Biochemist: The target is a ribbon-helix-helix domain-containing protein: MPGLRKRSVNLAGHATSVALEPEFWVVLETMAKERRISLAALIAELDTKRGESLLASFCRLSALAFVQQKAGGSKKRKPEGV

The starting antibody Fv, numbered sequentially along each chain, is: VH: EVQLVQSGAEVKKPGSSVKVSCKASGGNFKVSAFSWVRQAPGQGLEWMGVIVPVFSVTNYAQKFQGRVTITADESTSTAYMELSSLRSEDTAVYYCARDDLVSPSINQFEYWGQGTLVTVSS VL: NFMLTQPHSVSESPGKTVTISCTRSSGSIDGKYVQWYQQRPGSAPTTVIYDDSKRPSGVPDRFSGSIDSSSNSASLTISGLKTEDEADYYCQSYDDSTNEWVFGGGTKLTVL

Folding the sequences together gives this model.
């Protein structure tokens, strides 16, 4: 797909490829840095939470939700969880 | 050394528009929140709205909804605030403020620009 | 929506301690972070407290912030007052109902 950046992530001992647009990678890296965890750890957590959603889709939606929350400030803002 | 540098003072007529710029340096412009806050002479601070450039997500105070537009240009690392249909009560100093979303703190006003005086008079 | 009410002015002598209150008119102050800003005449505001009680780098530890749930208020306390602390001080919190940041009316601190 044009405009996608692929990264390999180790999930439960298996190399998994995730392809996202660069803007989503920037936001996911920011989310991981805010929580002081690795990007791989964040993606592994998202993988456990996605249910039946595709991993890439869940990652994009999680990144969007993060930015919307930061712009809105709609809850108590303890950044210990995404 | 200055991290947020705003455009110079402006004098405007009622009914016109003004667009104030806020050039940012340092940090990651895309994943910062840029707020606009104004202060009428002798008055307190009033929040107008915010943009997060990476997805162009905006949120405007209800008082300014329909009159304010906040934008960002990543290529120049510059945020903009445009206020239309100006009235004399819009005379104020307009500040931009920045928060770096990488920081675990949720303080959209960590850094402030020097302010831009906009005077609306006939 | 809600208001944040601050005293219009406070004064105290150098070396003493002052406390500036910030009372939320409706809804709980505990649910949202409170920030405090210092503004000297002719200057932009600067953050002195964020996230209720945290200090940015470079802000001396004689500045402290606290929350009192029973009075639905926040407080900025400045100990060891210096003449350089003479400024306007604003509290700030978030309004869930309007999705906006709200500033208090401001307090002029005079150091005599």
């Amino acid at each position: 797909m044009p405009g996608l950046r692929k990264r390999s992530v180790n999930l439960a001992g298996h190399a998994t490829s995730v392809a996202l647009e660069p803007e989503f990678w920037v936001v996911l890296e920011t989310m991981a840095k805010e929580r002081r965890i690795s990007l791989a750890a964040l993606i592994a957590e998202l993988d456990t939470k996605r249910g039946e959603s595709l991993l890439a889709s869940f990652c994009r939606l999680s990144a969007l939700a993060f930015v919307q929350q930061k712009a809105g400030g709609s809850k108590k803002r303890k950044p210990e969880g995404v | 050394e200055v991290q947020l540098v705003q455009s110079g003072a402006e004098v405007k007529k009622p009914g016109s528009s003004v667009k104030v710029s806020c050039k940012a340096s340092g940090g990651n412009f895309k994943v910062s929140a840029f707020s606009w806050v104004r202060q009428a002479p002798g008055q307190g601070l009033e929040w107008m709205g915010v943009i997060v450039p990476v997805f162009s997500v905006t949120n405007y105070a209800q008082k300014f909804q329909g009159r304010v537009t906040i934008t960002a240009d990543e290529s120049t690392s510059t945020a903009y605030m445009e206020l239309s249909s100006l009235r004399s009560e819009d005379t104020a100093v307009y500040y931009c403020a920045r928060d770096d979303l990488v920081s675990p703190s949720i303080n959209q006003f960590e850094y402030w620009g020097q302010g831009t005086l906009v005077t609306v008079s006939s | 929506n809600f208001m944040l009410t601050q005293p219009h002015s406070v004064s105290e002598s150098p070396g003493k301690t002052v406390t500036i209150s910030c009372t939320r008119s409706s809804g709980s102050i505990d649910g949202k972070y409170v920030q405090w800003y210092q503004q000297r005449p002719g200057s932009a505001p600067t953050t002195v407290i964020y996230d209720d009680s945290k200090r940015p780098s470079g802000v001396p530890d004689r500045f402290s912030g606290s929350i009192d749930s029973s009075s639905n208020s926040a407080s900025l306390t400045i100990s060891g007052l210096k003449t350089e602390d003479e400024a306007d001080y604003y509290c700030q919190s978030y309004d869930d109902s309007t999705n906006e940041w709200v500033f208090g009316g401001g307090t002029k601190l005079t150091v005599l």

Structural biologist: All the structures and outcomes we discuss are computed predictions, unverified by measurement.

Biochemist: Is the mutant with heavy-chain I106G and light-chain G31E predicted to bind more strongly than the start?

Structural biologist: No, it appears to bind more weakly, so we keep the start. Heavy-chain I106, in CDR-H3, rests against target K70, and glycine loses that contact. Light-chain E31, in CDR-L1, finds no lasting partner. Either replacement could be responsible.

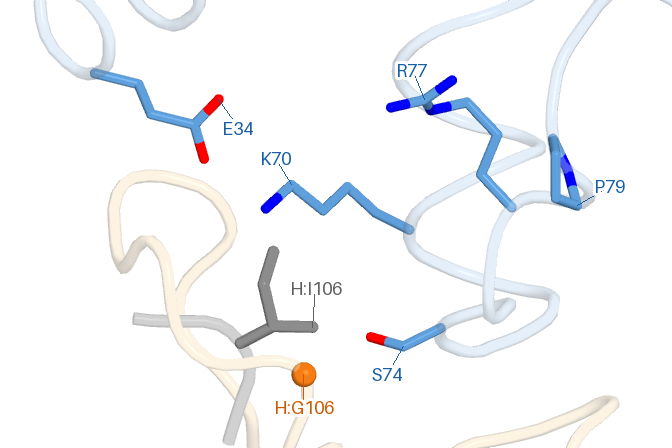
Heavy-chain I106G, with the old residue gray, the new one orange, and target E34, K70, S74, R77 and P79 blue. Each close-up shows one of several predicted models, with close polar atoms joined by dashes; a bond that most other predictions lack is treated as absent in the text.

Biochemist: Is the interaction likely to be reinforced by heavy-chain F55T with light-chain Y94T?

Structural biologist: No, likely undermined. Heavy-chain F55, in CDR-H2, lies against target E23, F24, V27, L64 and V67, a mostly hydrophobic helical patch. Threonine hydrogen-bonds to target Q68 but covers less of that patch. The light-chain replacement, in CDR-L3, loses a hydrogen bond to target G72, and the binder shifts.

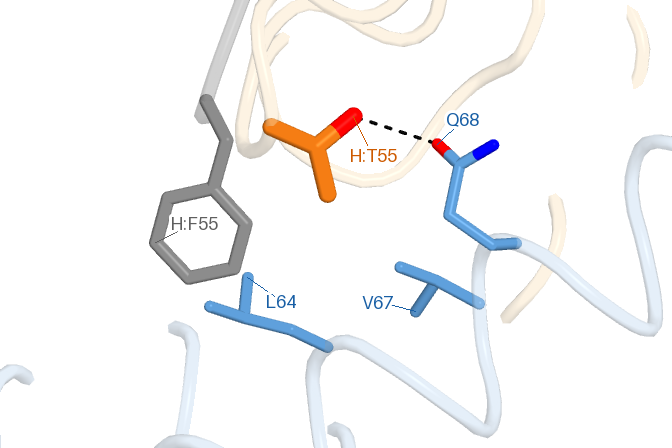
Heavy-chain F55T beside target L64, V67 and Q68, with the old binder superimposed on the new pose.

Biochemist: Is heavy-chain V31I/S103I a favourable change for binding?

Structural biologist: It is predicted to be neutral, so we leave it behind. In CDR-H1, isoleucine meets target V26 just as valine does. In CDR-H3, S103 only grazes target E34 and I103 has no steady partner, so the extra hydrocarbon apparently adds little.

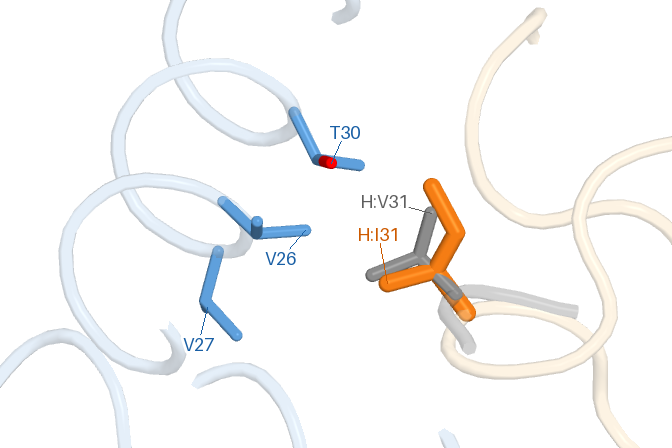
Heavy-chain V31I with target V26, V27 and T30.

Biochemist: If we make heavy-chain P104T and light-chain D96L, do we lose affinity?

Structural biologist: Yes, predicted affinity falls sharply. Both CDR3 positions only skim the target before and after, so contacts don't explain it. Perhaps proline shapes its loop, or aspartate suits the basic target segment nearby.

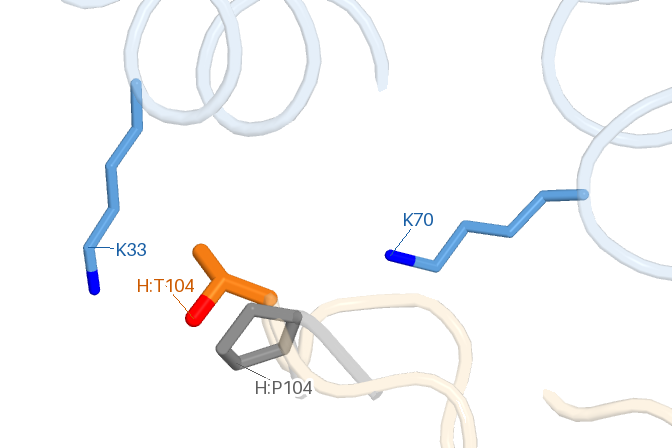
Heavy-chain P104T near target K33 and K70, with the old binder superimposed on the new pose.

Biochemist: Does heavy-chain V52Y/I106G hurt binding?

Structural biologist: Yes, predicted binding suffers greatly, and no reliable bound arrangement emerges. V52, in CDR-H2, fits against target V67 and A71, where tyrosine may be too bulky. I106G also removes a side chain that meets target K70, so the blame is uncertain.

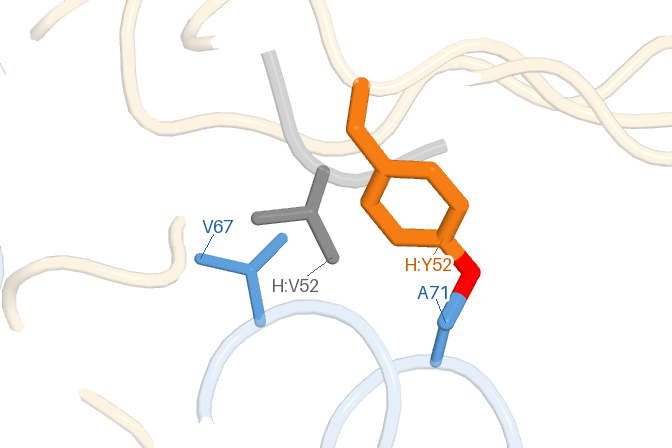
Heavy-chain V52Y with target V67 and A71.

Biochemist: Is the mutant with heavy-chain F55S and light-chain Y33G predicted to bind more strongly?

Structural biologist: No, it is expected to bind more weakly. Serine, like threonine, hydrogen-bonds to target Q68 while the binder shifts, which suggests that this bond cannot replace the ring's hydrophobic packing. However, the light-chain replacement also removes a CDR-L1 contact with target K78.

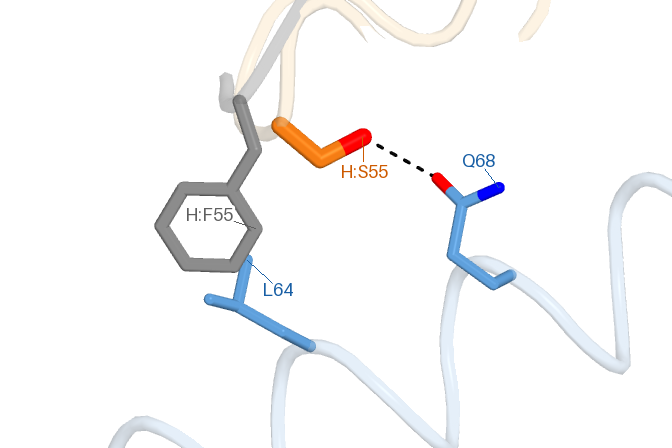
Heavy-chain F55S beside target L64 and Q68, with the old binder superimposed on the new pose.

Biochemist: Are heavy-chain V54A and light-chain G31Q likely to reinforce the interaction?

Structural biologist: No, they likely undermine it severely. Heavy-chain V54, in CDR-H2, touches target E23, V27 and V67, whereas alanine reaches only E23. Light-chain Q31 gains a backbone hydrogen bond with target K76, but the binder moves and neighbouring CDR-H2 contacts disappear. The lost packing may outweigh that gain.

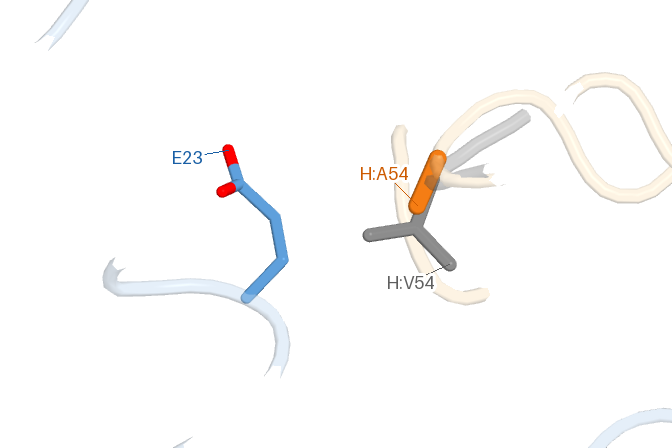
Heavy-chain V54A beside target E23, with the old binder superimposed on the new pose.

Biochemist: Would you call heavy-chain V54M with light-chain Y33W favourable?

Structural biologist: No, the prediction is strongly unfavourable, and the complex is too uncertain to assign contacts. Both side chains grow. Methionine may fit poorly where compact valine meets target V27 and V67, though tryptophan could contribute.

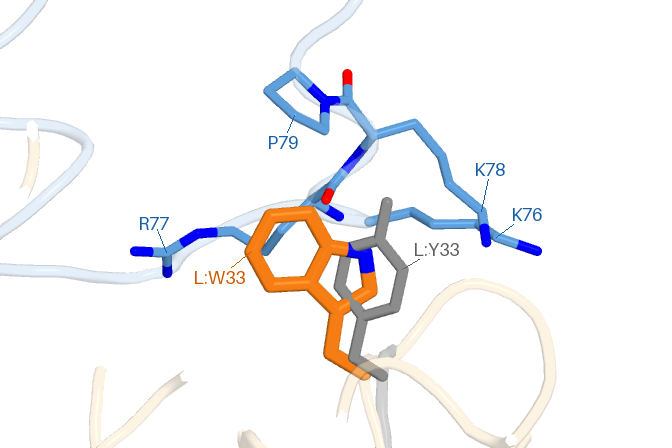
Light-chain Y33W near target K76, R77, K78 and P79, with the mutant superimposed on the earlier design's pose.

Biochemist: If we make heavy-chain K30L/V102D, do we lose affinity?

Structural biologist: No, we gain predicted affinity, and this becomes the best design so far, on which we now build. In CDR-H3, V102 lies against target T30 and K33. Aspartate keeps the K33 contact and adds a backbone hydrogen bond with target E34, and its negative charge plausibly suits the lysine. In CDR-H1, K30L gives up only a glancing contact with target E23. Neither replacement is tested alone.

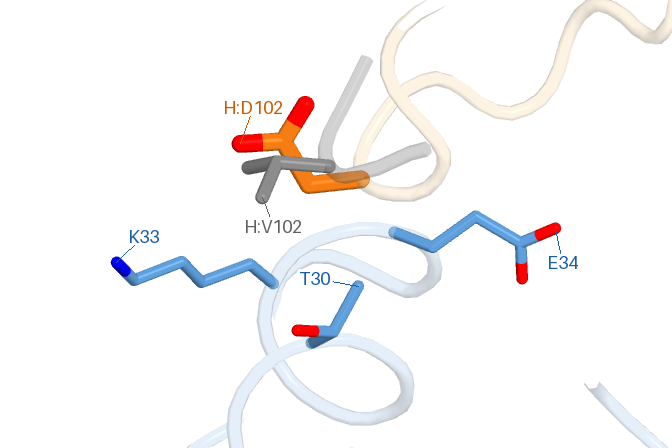
Heavy-chain V102D with target T30, K33 and E34.

Biochemist: Does adding heavy-chain V50T and light-chain Y33D hurt binding?

Structural biologist: No, modelled binding is essentially unchanged, and neither is kept. Threonine, similar in shape to valine, preserves the CDR-H2 contact with target A71. Light-chain Y33 now rests on target R77, and aspartate loses that contact, apparently at little net cost.

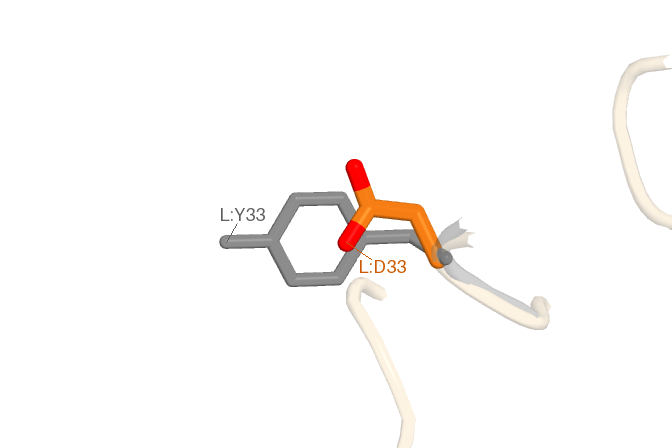
Light-chain Y33D, with the old binder superimposed on the new pose and no target residue close enough to draw.

Biochemist: Is the mutant with heavy-chain S103Y and light-chain Y33D predicted to bind more strongly?

Structural biologist: No, it appears comparable to the best design so far, which stays. Heavy-chain Y103 only brushes target E34 and K70, as serine does. The light-chain ring's contact with target R77 again seems dispensable.

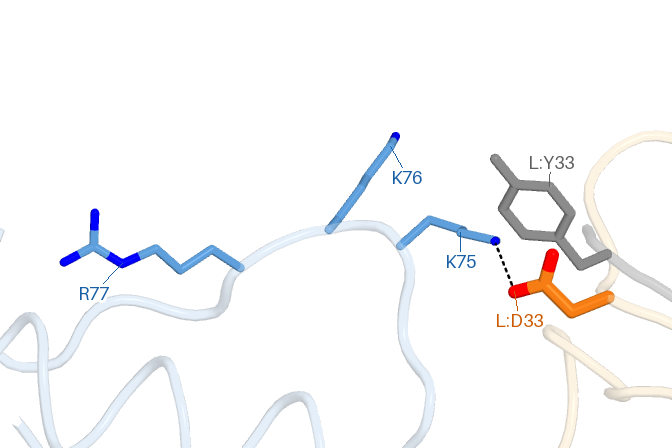
Light-chain Y33D with target K75, K76 and R77.

Biochemist: Is the interaction likely to be reinforced by heavy-chain V54T with light-chain D30S?

Structural biologist: No, likely much undermined. Heavy-chain T54 keeps target V27 but loses V67, perhaps because a hydroxyl suits this greasy surface poorly. In CDR-L1, the hydrogen bond from the D30 backbone to target R77 also disappears, so both replacements may matter.

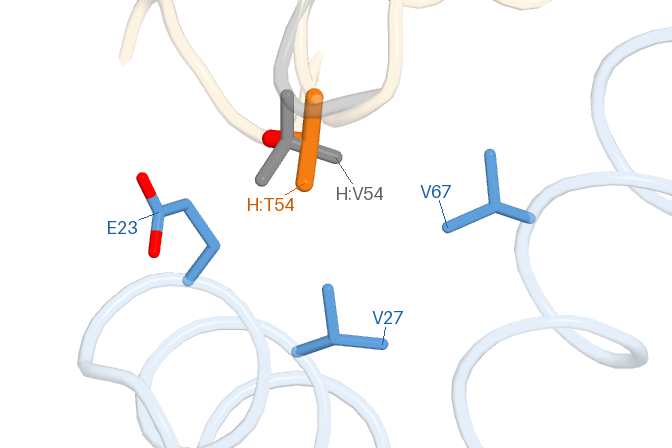
Heavy-chain V54T with target E23, V27 and V67.

Biochemist: Is heavy-chain S103D with light-chain N99K favourable?

Structural biologist: Neither favourable nor harmful in the prediction, so we drop both. Heavy-chain position 103 stays at the fringe, near target E34. In CDR-L3, N99 scarcely reaches target G72 and lysine makes no stable contact, which may be why the new charges matter little.

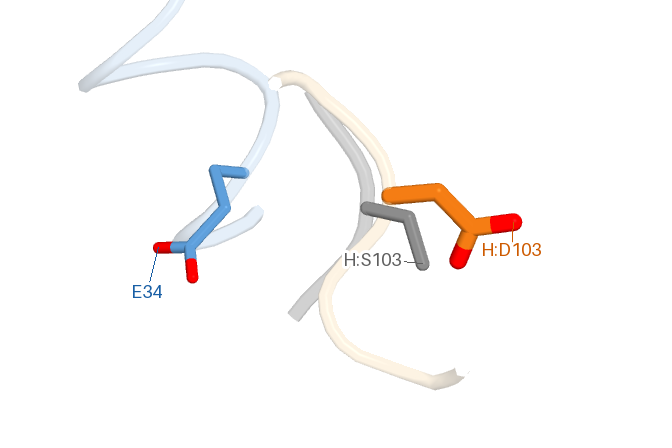
Heavy-chain S103D with target E34.

Biochemist: Do we lose affinity with heavy-chain L101Q and light-chain W101N?

Structural biologist: No, predicted affinity holds, though the mutant is not adopted. The CDR-H3 leucine contacts target F66 and K70, the CDR-L3 tryptophan contacts target G73 and S74, and both replacements let go. A new salt bridge between heavy-chain D99 and target K70 may compensate.

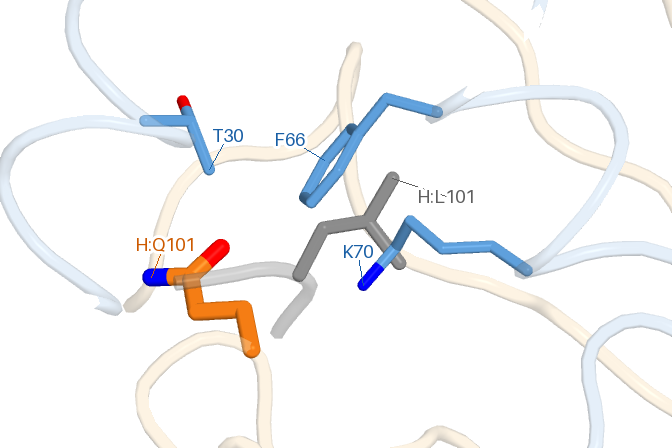
Heavy-chain L101Q with target T30, F66 and K70.

Biochemist: Do heavy-chain V50M and light-chain Y33W hurt binding?

Structural biologist: Yes, they hurt predicted binding. Methionine still meets target A71, and tryptophan spreads beyond target R77 to K75, K78 and P79. These contacts don't explain the loss, but they show that touching more of the target need not help.

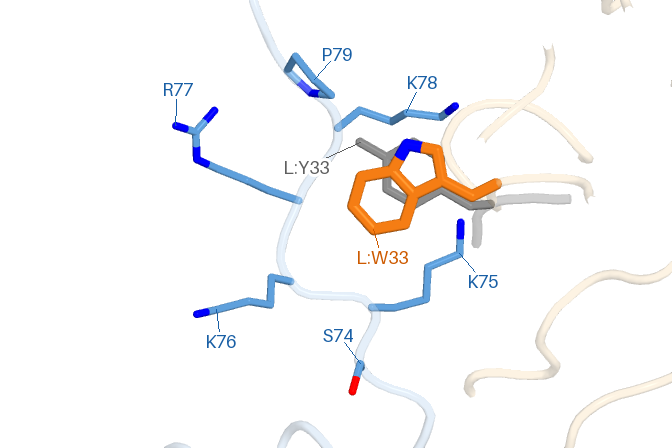
Light-chain Y33W with target S74 through P79.

Biochemist: Is the light-chain G31Q/K32N mutant predicted to bind more strongly?

Structural biologist: Yes, it is predicted to bind more strongly, and both replacements are kept. In CDR-L1, G31 hardly engages the target, whereas glutamine lies against target K76 and forms a backbone hydrogen bond with R77. N32 gives up lysine's contact with target K76, retains its backbone bond to R77 and adds a hydrogen bond to the backbone of K75. Removing a positive charge beside this basic loop may also help, though the two replacements' shares are unknown.

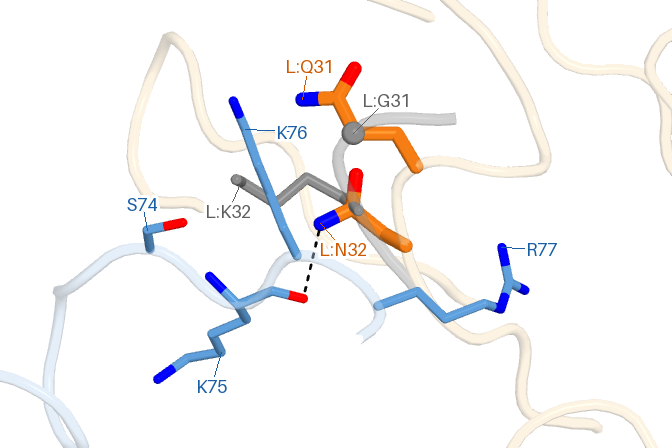
Light-chain G31Q/K32N with target S74, K75, K76 and R77.

Biochemist: Which design is best overall?

Structural biologist: The one carrying heavy-chain K30L/V102D and light-chain G31Q/K32N. It is predicted to bind far better than the start, with a confidently modelled interface: VH: EVQLVQSGAEVKKPGSSVKVSCKASGGNFLVSAFSWVRQAPGQGLEWMGVIVPVFSVTNYAQKFQGRVTITADESTSTAYMELSSLRSEDTAVYYCARDDLDSPSINQFEYWGQGTLVTVSS VL: NFMLTQPHSVSESPGKTVTISCTRSSGSIDQNYVQWYQQRPGSAPTTVIYDDSKRPSGVPDRFSGSIDSSSNSASLTISGLKTEDEADYYCQSYDDSTNEWVFGGGTKLTVL

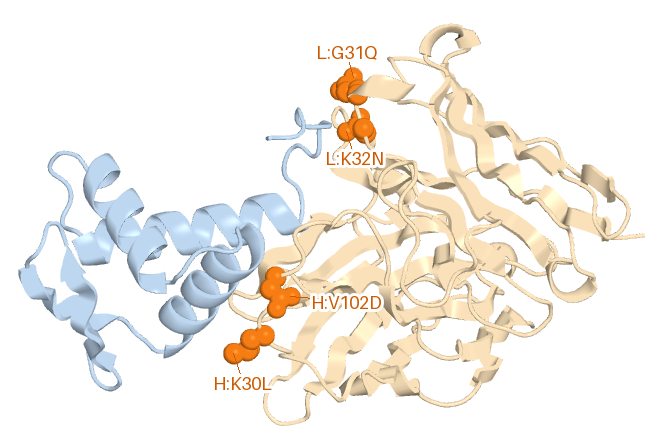
The whole final complex, with the target pale blue, the binder pale orange and the side chains that differ from the start as orange spheres.

Biochemist: What does this target want from a binder?

Structural biologist: Replacements come in pairs here, so preferences at single positions are inferences. The predictions favour a closely fitting hydrophobic CDR-H2 against the target helices around F24, V27, L64, V67 and A71: valines at heavy-chain 52, 54 and 57, phenylalanine at 55, and a small branched residue at 50.

Around that core, they favour polar partners for the target's basic residues. In the final model, heavy-chain D102 forms a salt bridge with target K33, and light-chain D52 forms one with target R77. Neutral amides at light-chain 31 and 32, together with light-chain Y94 and D96, engage the target loop from G72 to R77, largely through hydrogen bonds involving backbone atoms. Heavy-chain 103 tolerates varied side chains without benefit.

The predictions argue against shrinking, lengthening or adding polarity to heavy-chain V54, and against small polar residues at heavy-chain 55, extra bulk at 50 or 52, and glycine at 106. They also disfavour tryptophan at light-chain 33 and the pairing of heavy-chain P104T with light-chain D96L.